# Nanobody variants against TraN, a Bacteroidales conjugative transposon protein

Target sequence (TraN): MRFCVTNIFVDNDILLFRFGLHNRSQIGYTIDFIRFYIQDAKKRKKTAVQQLEQQPLFSFNRPEEVAALSSCDFTVALPKFTIPDKKVLIIEIQERNGGRHFYYKLKNKQLINAEILFPEIVGKP

Starting nanobody: QVQLVESGGGLVQAGGSLRLSCAASGFTLPIEFFAWFRRAPGKEREFVAAIFRPNDFPFYTDSVKGRFTISRDHAKNTVSLQMNSLRPEDTAVYYCAAETRLGGDLGAGDFRYWGQGTRVTVSA

The two are predicted to dock like this:
Amino acid sequence: MRFCVTNIFVDNDILLFRFGLHNRSQIGYTIDFIRFYIQDAKKRKKTAVQQLEQQPLFSFNRPEEVAALSSCDFTVALPKFTIPDKKVLIIEIQERNGGRHFYYKLKNKQLINAEILFPEIVGKP
Amino acid sequence: QVQLVESGGGLVQAGGSLRLSCAASGFTLPIEFFAWFRRAPGKEREFVAAIFRPNDFPFYTDSVKGRFTISRDHAKNTVSLQMNSLRPEDTAVYYCAAETRLGGDLGAGDFRYWGQGTRVTVSA
Repeated sequence: MRFCVTNIFVDNDILLFRFGLHNRSQIGYTIDFIRFYIQDAKKRKKTAVQQLEQQPLFSFNRPEEVAALSSCDFTVALPKFTIPDKKVLIIEIQERNGGRHFYYKLKNKQLINAEILFPEIVGKP
Repeated sequence: QVQLVESGGGLVQAGGSLRLSCAASGFTLPIEFFAWFRRAPGKEREFVAAIFRPNDFPFYTDSVKGRFTISRDHAKNTVSLQMNSLRPEDTAVYYCAAETRLGGDLGAGDFRYWGQGTRVTVSA
């Protein structure tokens, strides 16, 4: 199983995350949940992990299952945000009834360098 | 009251084109999504395309990418689906859908407002 962020698009109010989920195994992958949260970049000895949840606005083409030896792309939209200094965005995907869990770490530099969403008129004039 | 009215369906030969249109009226809130769904005989309703109000950002199911184009006219509050390179498997009743809320996964259950449908038949 491989999880990647393919693209990040931004406009004035919205972040669009495009993901790839690739199942290179013989066992189907069922998504339990996907979370987006901001937390401290470094684990401290005595501090509890503080997570600031980011709630999606909508998603598109999100699969319930990625079949054996198959792939999917899907998109999740979130309200625009930035990542504070010394913090990271974690994108977590967990498998239902399994142990194939993934964590993708994003720093603010990657987010603010997101591709600006250019209006391309569907059906070109 | 809220109403969605589709038009533009018909019979066309494989490889041909059709343009569907849907006029929305009676909405008091901005429409965040317009969508097209279709139902082929003996099948469940499936997502075809949607357009998101900010920047008219389009979404397509894989089987129609590159052949279908969704667009909207903000002044007339209409959405259109230009269907090119039509295939017999595109034969279905096409439904216009609209939603004023955010959230969900752009599935049929995420849309409250529906038209009555327009039939598209693609002959071999």

The site centres on a TraN strand running through Leu57, Phe58, Ser59 and Phe60, with target Asp11, Ile14 and Leu16 nearby. The nanobody's CDR3 loop lies along this strand, while CDR1, CDR2 and framework side chains also touch the target. Both chains are numbered sequentially, without an antibody numbering scheme.

All structures and binding outcomes here are computed predictions, and none has been measured in an experiment. Every mutation is in the binder, and each variant is built from and compared with the current lead, initially the starting nanobody.

## Gly103Met + Leu106Ile

Q: In CDR3, Gly103 forms a backbone hydrogen bond with target Leu57, and binder Leu106 rests against target Phe60. What happens with methionine and isoleucine in their places?

A: Computed binding goes down, so the starting design remains the lead. The variant has no reliable modelled pose, and either mutation could be responsible.

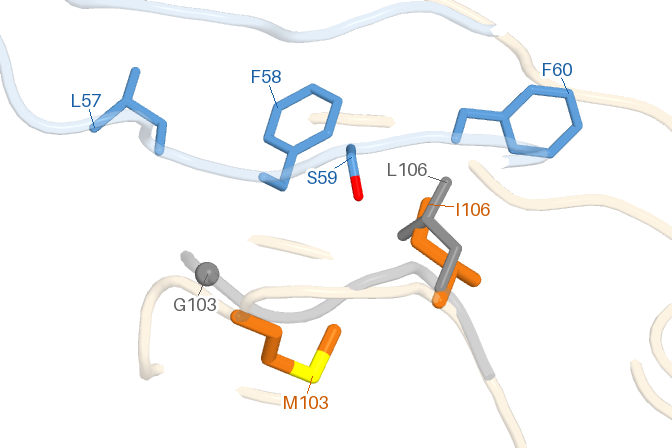
Gly103Met + Leu106Ile, with old side chains in gray, new ones in orange and target Leu57 through Phe60 in blue. The close-ups each come from a single predicted structure, whose polar contacts are dashed; the description keeps to bonds found in a majority of the models.

## Pro54Ile + Pro58Asp

Q: In CDR2, Pro54 has no consistent target contact, while Pro58 touches target Val122. How do isoleucine and aspartate compare?

A: The predicted effect is positive, and this variant becomes the lead. Binder Ile54 meets target Asp13 and Ile14, while binder Asp58 finds no steady partner. Binder Phe52 also gains target Leu57, and binder Phe57 gains target Asp11 and Ile14. Added nonpolar surface or a loop freed from its prolines may account for the gain.

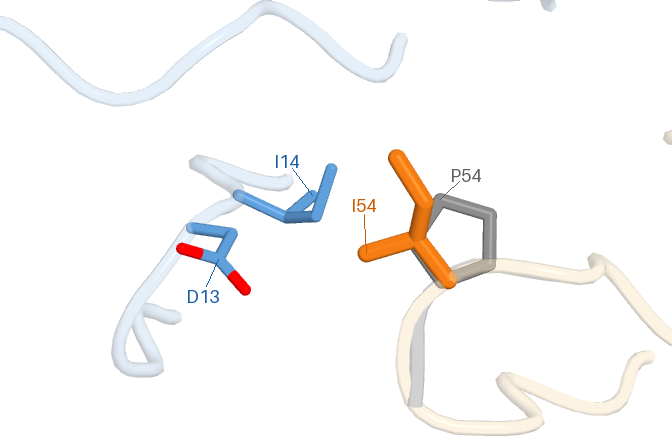
Pro54Ile beside target Asp13 and Ile14, with the old binder overlaid on the new pose.

## Gly103Glu

Q: Binder Gly103 bonds to target Leu57 backbone to backbone. What if it becomes glutamate?

A: The mutation is predicted to be harmful and is dropped. Glu103 loses that bond and only grazes target Leu57 and Phe58. The pose shifts, gaining contacts with target Arg18 and Thr75 but losing others, including a hydrogen bond to target Asp11. A side chain here probably hinders the close approach of the two backbones.

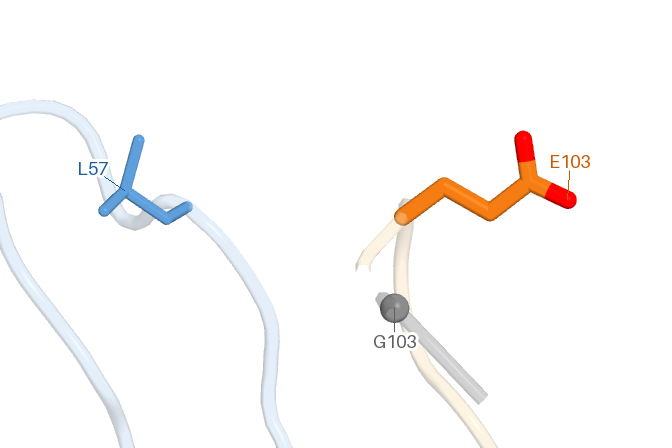
Gly103Glu beside target Leu57, with the old binder overlaid on the new pose.

## Asn55Arg + Leu106Arg

Q: Binder Asn55 hydrogen-bonds to target Asp11, and binder Leu106 lies against target Phe58 and Phe60. What does arginine at both positions do?

A: Computed binding goes down sharply, no dependable pose emerges, and the lead stands. Arginine could in principle pair with target Asp11, but a charge against the two aromatic rings may be costly to bury.

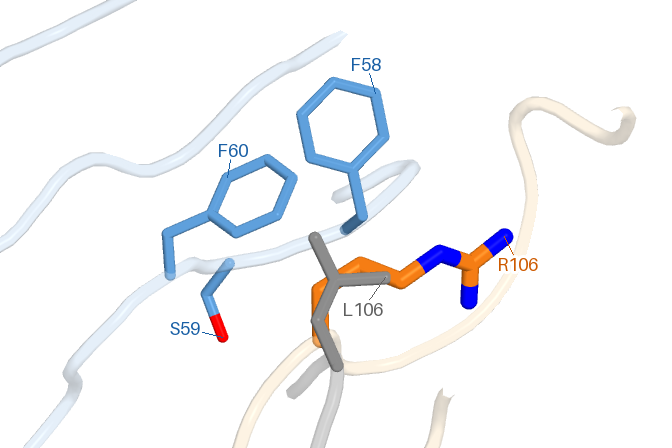
Leu106Arg with target Phe58, Ser59 and Phe60.

## Phe57Tyr + Phe59Arg

Q: Binder Phe57 touches target Asp11, Ile14, Leu16 and Leu117, and binder Phe59 touches target Leu16, Phe58 and Phe60. How do tyrosine and arginine fare there?

A: The predicted effect is strongly negative, and neither is kept. The binder cannot be placed with confidence. Both mutations bring polar groups to a mostly hydrophobic patch, a plausible cause, though their separate costs are unknown.

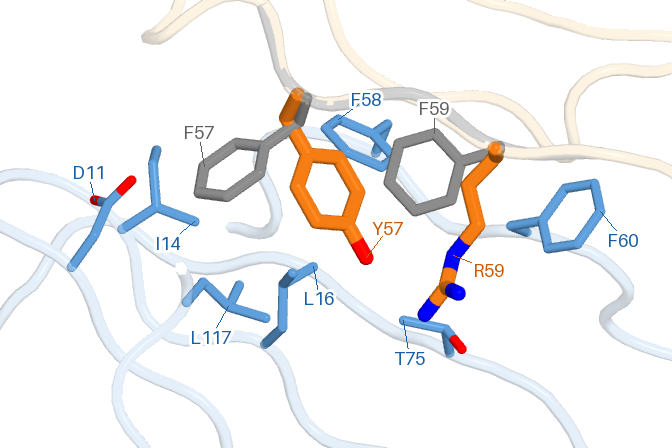
Phe57Tyr + Phe59Arg overlaid on the earlier pose, near target Ile14, Leu16, Phe58 and Phe60.

## Asn55Asp + Gly103Ile

Q: Binder Asn55 bonds to target Asp11, and binder Gly103 to the backbone of target Leu57. What follows from aspartate and isoleucine?

A: This pair is predicted to be very harmful and is discarded, having no trustworthy pose. The new aspartate may repel target Asp11, and the branched isoleucine may obstruct backbone pairing.

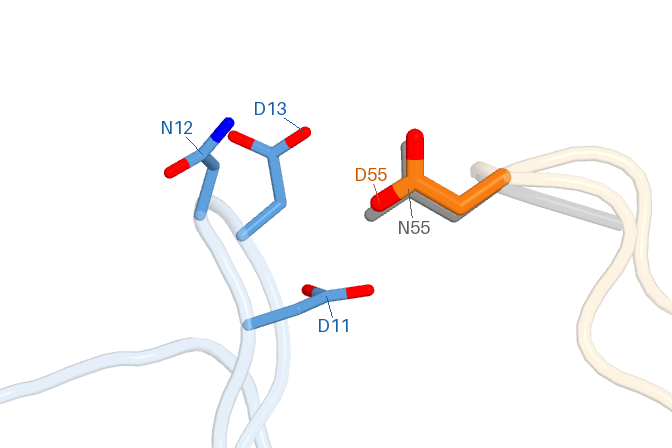
Asn55Asp overlaid on the earlier pose, with target Asp11, Asn12 and Asp13.

## Asp105Ser + Leu106Gly

Q: Binder Asp105 hydrogen-bonds to target Ser59 and forms a salt bridge with target Arg62, while binder Leu106 covers target Phe58 and Phe60. What if they become serine and glycine?

A: Computed binding goes far down, leaving the lead unchanged. The pose is uncertain, but serine cannot form a salt bridge and glycine has no side chain to cover the rings, so both losses may contribute.

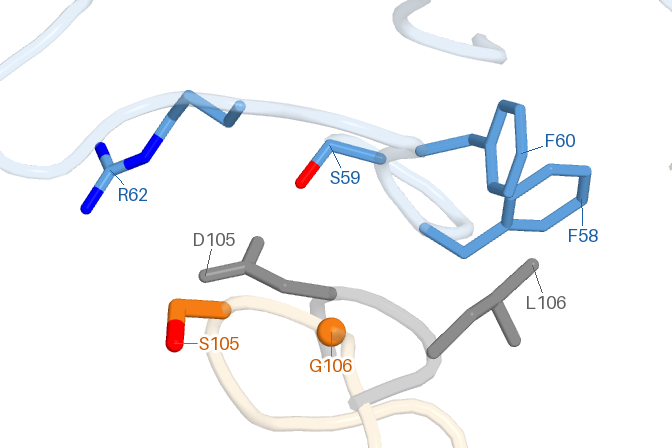
Asp105Ser + Leu106Gly overlaid on the earlier pose, with target Phe58, Ser59, Phe60 and Arg62.

## Ile54Phe + Leu106Lys

Q: Binder Ile54 contacts target Asp13 and Ile14, and binder Leu106 contacts target Phe58 and Phe60. What is the effect of phenylalanine and lysine?

A: The predicted effect is negative, so the current lead stays. No reliable pose is available to explain it. Lysine's charge may suit the aromatic surface poorly, or the new ring may crowd CDR2.

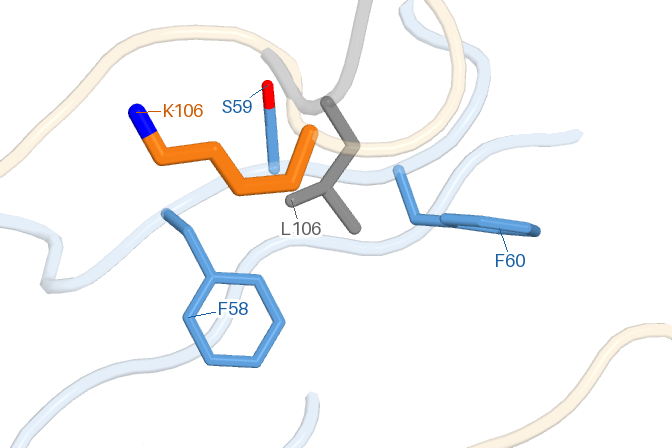
Leu106Lys with target Phe58, Ser59 and Phe60.

## Leu102Phe + Asp105Glu

Q: In CDR3, Leu102 leans on target Leu57, and binder Asp105 engages target Ser59 and Arg62. How do phenylalanine and glutamate compare?

A: Together they are predicted to be very harmful, and neither is retained. The pose is unresolved. Each mutation preserves chemical character while adding size, which suggests a tight fit at one or both positions.

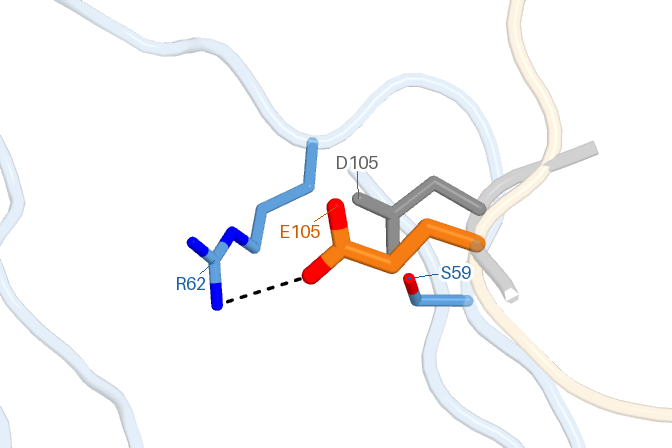
Asp105Glu with target Ser59 and Arg62.

## Phe57Arg + Gly103Trp

Q: Binder Phe57 sits against target Asp11, Ile14, Leu16 and Leu117, and binder Gly103 pairs with target Leu57. What do arginine and tryptophan do there?

A: Computed binding goes down steeply, with no convincing pose, and the lead holds. Likely causes are a charge on the hydrophobic patch, a bulky ring where the backbones meet, or both.

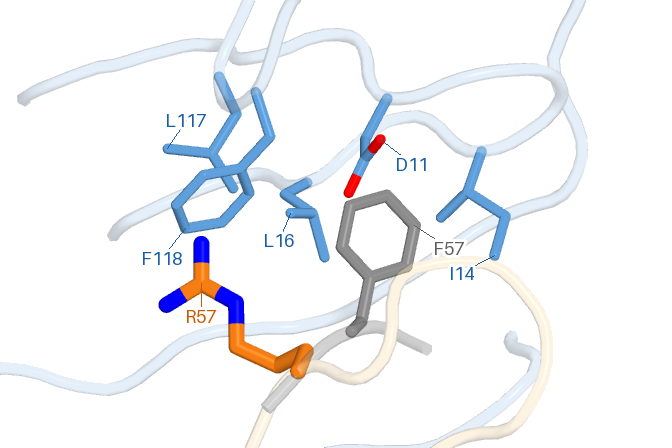
Phe57Arg with target Asp11, Ile14, Leu16, Leu117 and Phe118.

## Phe33Ile + Gly104Ile

Q: Phe33 in CDR1 touches target Phe58, and Gly104 in CDR3 shares a backbone hydrogen bond with target Ser59. What if both become isoleucine?

A: Computed binding goes up greatly, making this the current lead. Binder Ile33 has no steady target contact, and binder Ile104 keeps the backbone bond. The pose shifts: binder Phe57 reaches target Phe58, and binder Asp105 gains contact with target Phe60 and a bond to the backbone of target Asn61.

Binder Ile54, Asn55 and Leu106 lose their respective interactions with target Asp13, Asp11 and Phe60. The benefit seems indirect, perhaps from a stiffer CDR3 or from room left by the missing ring, and cannot be assigned to either mutation alone.

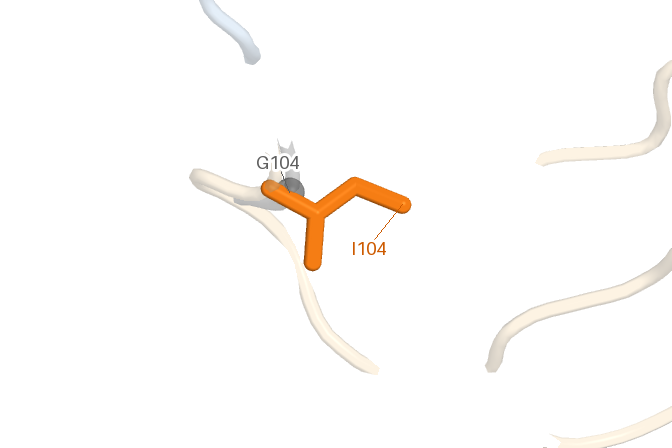
Gly104Ile, with no target residue near enough to be drawn.

## Phe52Trp + Gly103Tyr

Q: Phe52 in CDR2 lies against target Leu57 and Phe58, and binder Gly103 bonds to target Leu57. How do tryptophan and tyrosine fare?

A: The predicted effect is strongly negative, and the variant is set aside. It has no well-defined pose. Both mutations add bulk near target Leu57, so crowding is a reasonable guess.

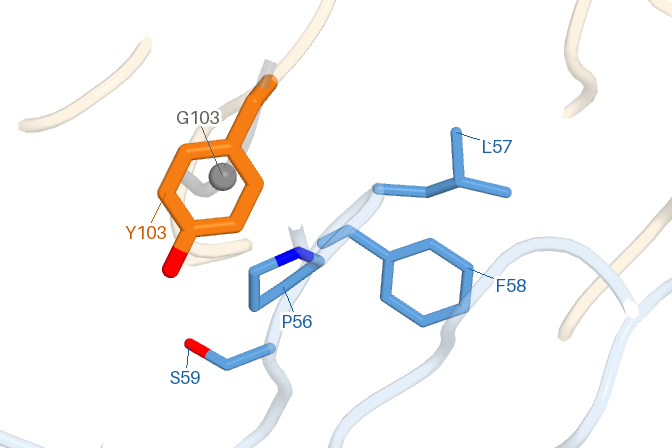
Gly103Tyr with target Pro56 through Ser59.

## Phe57Asn + Leu106Trp

Q: Binder Phe57 now contacts target Asp11, Ile14, Leu16 and Phe58. Binder Leu106 touches target Phe58 and pairs its backbone with target Ser59. What happens with asparagine and tryptophan?

A: Computed binding goes down by a wide margin, and the lead is unchanged. The binder's placement is uncertain. Asparagine probably covers the hydrophobic patch poorly, and tryptophan may be too large beside the strand.

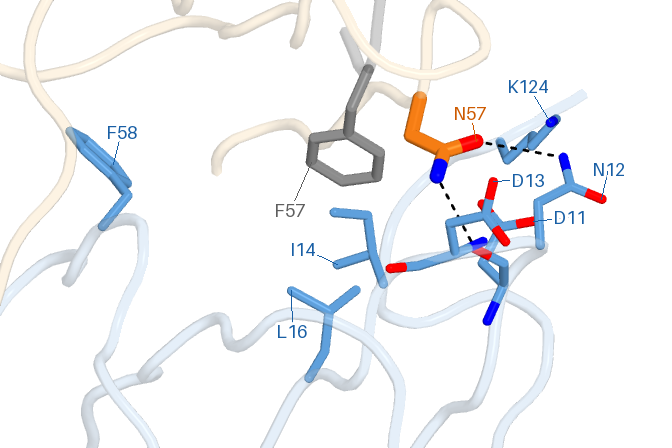
Phe57Asn near target Asp11, Ile14, Leu16 and Phe58.

## Asp105Tyr

Q: Binder Asp105 hydrogen-bonds to target Ser59 and to the backbone of target Phe60, Asn61 and Arg62. What does tyrosine do in its place?

A: It is predicted to be very harmful and is not kept. Tyr105 touches target Ser59 and bonds to target Arg62, and binder Leu106 regains target Phe60, but the aspartate's hydrogen-bond network is gone. A compact carboxylate can accept several bonds at once, which a long aromatic side chain apparently cannot match here.

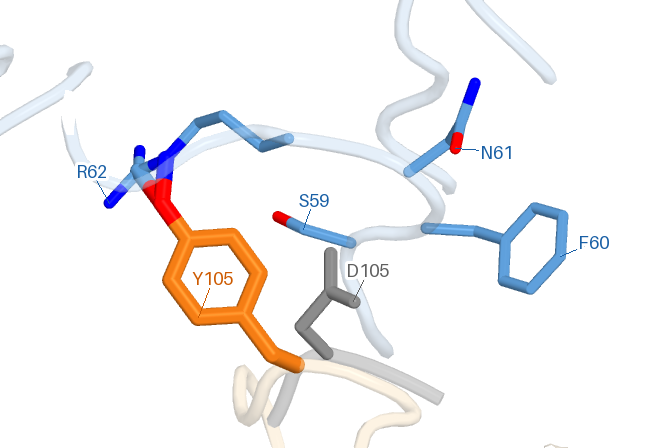
Asp105Tyr with target Ser59 through Arg62.

## Gly103Met + Asp105His

Q: Binder Gly103 pairs with target Leu57, and binder Asp105 bonds along target Ser59 through Arg62. What if they become methionine and histidine?

A: The predicted effect is strongly negative, so the lead stays. Met103 touches target Gln55 and Pro56 but loses the backbone bond, and binder Leu102 leaves target Leu57. Binder His105 bonds to target Ser59 and touches target Arg62, without the bonds to the target's backbone. The lost hydrogen bonds probably outweigh the new packing.

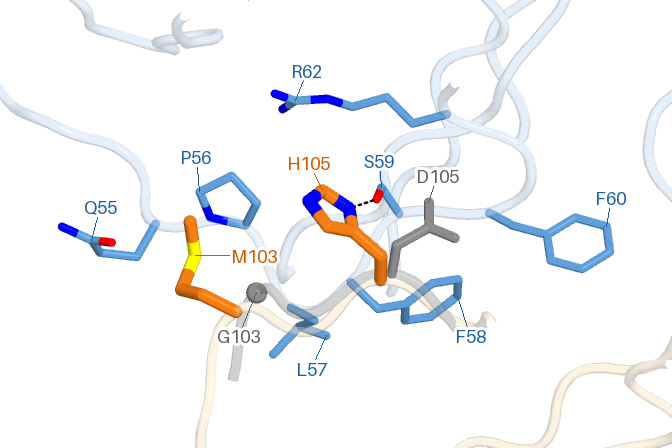
Gly103Met + Asp105His with target Gln55 through Phe60 and Arg62.

## Phe52Leu

Q: Binder Phe52 rests on target Leu57 and Phe58. How does leucine compare?

A: The mutation is predicted to be helpful and joins the lead. Leu52 touches the same two target residues, so the contacts do not explain the gain. A smaller hydrophobic side chain may simply fit more easily.

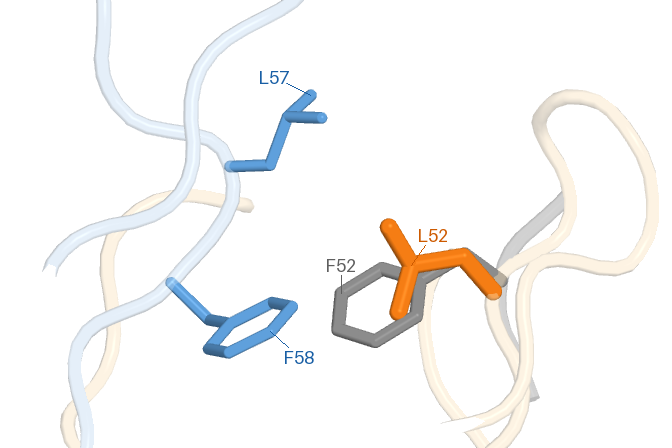
Phe52Leu with target Leu57 and Phe58.

## Asp58Pro

Q: Binder Asp58 has no consistent target contact. What does a return to proline do?

A: It is predicted to be harmless, with computed binding about the same, and the lead keeps aspartate. Pro58 finds no steady partner either, and binder Asn55 loses a backbone hydrogen bond to target Asn12. Aspartate therefore seems to contribute little in this setting.

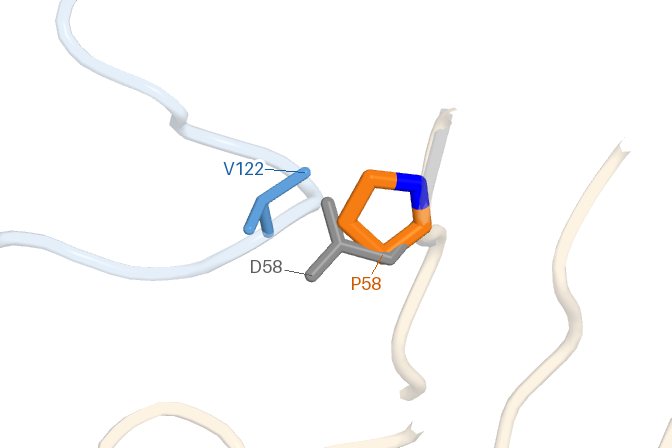
Asp58Pro with target Val122, the old binder overlaid on the new pose.

## Phe33Ile + Phe52Leu + Pro54Ile + Pro58Asp + Gly104Ile

The best design overall carries these five mutations. Its computed binding is far better than the starting nanobody's, and its interface is modelled with confidence.

Final sequence: QVQLVESGGGLVQAGGSLRLSCAASGFTLPIEIFAWFRRAPGKEREFVAAILRINDFDFYTDSVKGRFTISRDHAKNTVSLQMNSLRPEDTAVYYCAAETRLGIDLGAGDFRYWGQGTRVTVSA

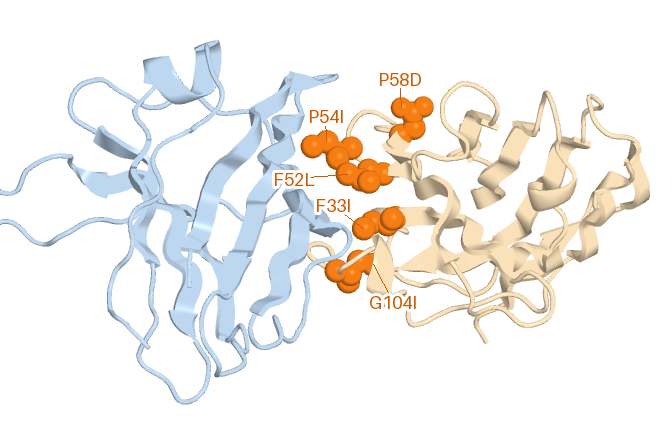
The final complex, with the target in pale blue, the binder in pale orange and side chains that differ from the start as orange spheres.

## What TraN wants from a binder

The predictions favor a CDR3 that pairs with the target's backbone, through binder Gly103 at target Pro56 and Leu57, and binder Ile104 and Leu106 at target Ser59. They prefer glycine at 103 and aspartate at 105, the latter bonding along target Ser59 through Arg62. Single mutations support both preferences.

Around that pairing, they favor hydrophobic cover. Binder Phe47, Leu52, Phe59, Leu102 and Leu106 together cover target Leu57, Phe58 and Phe60, while binder Phe57 extends over target Ile14 and Leu16. Leucine is preferred to phenylalanine at binder position 52, and isoleucines at 33 and 104 are favored as a pair. Binder position 58 accepts aspartate or proline.

The predictions argue against adding a side chain at binder position 103 or replacing Asp105. They also disfavor polar or charged residues at binder positions 57, 59 and 106, and changes to the size or shape of Leu106, although that evidence comes only from paired mutations.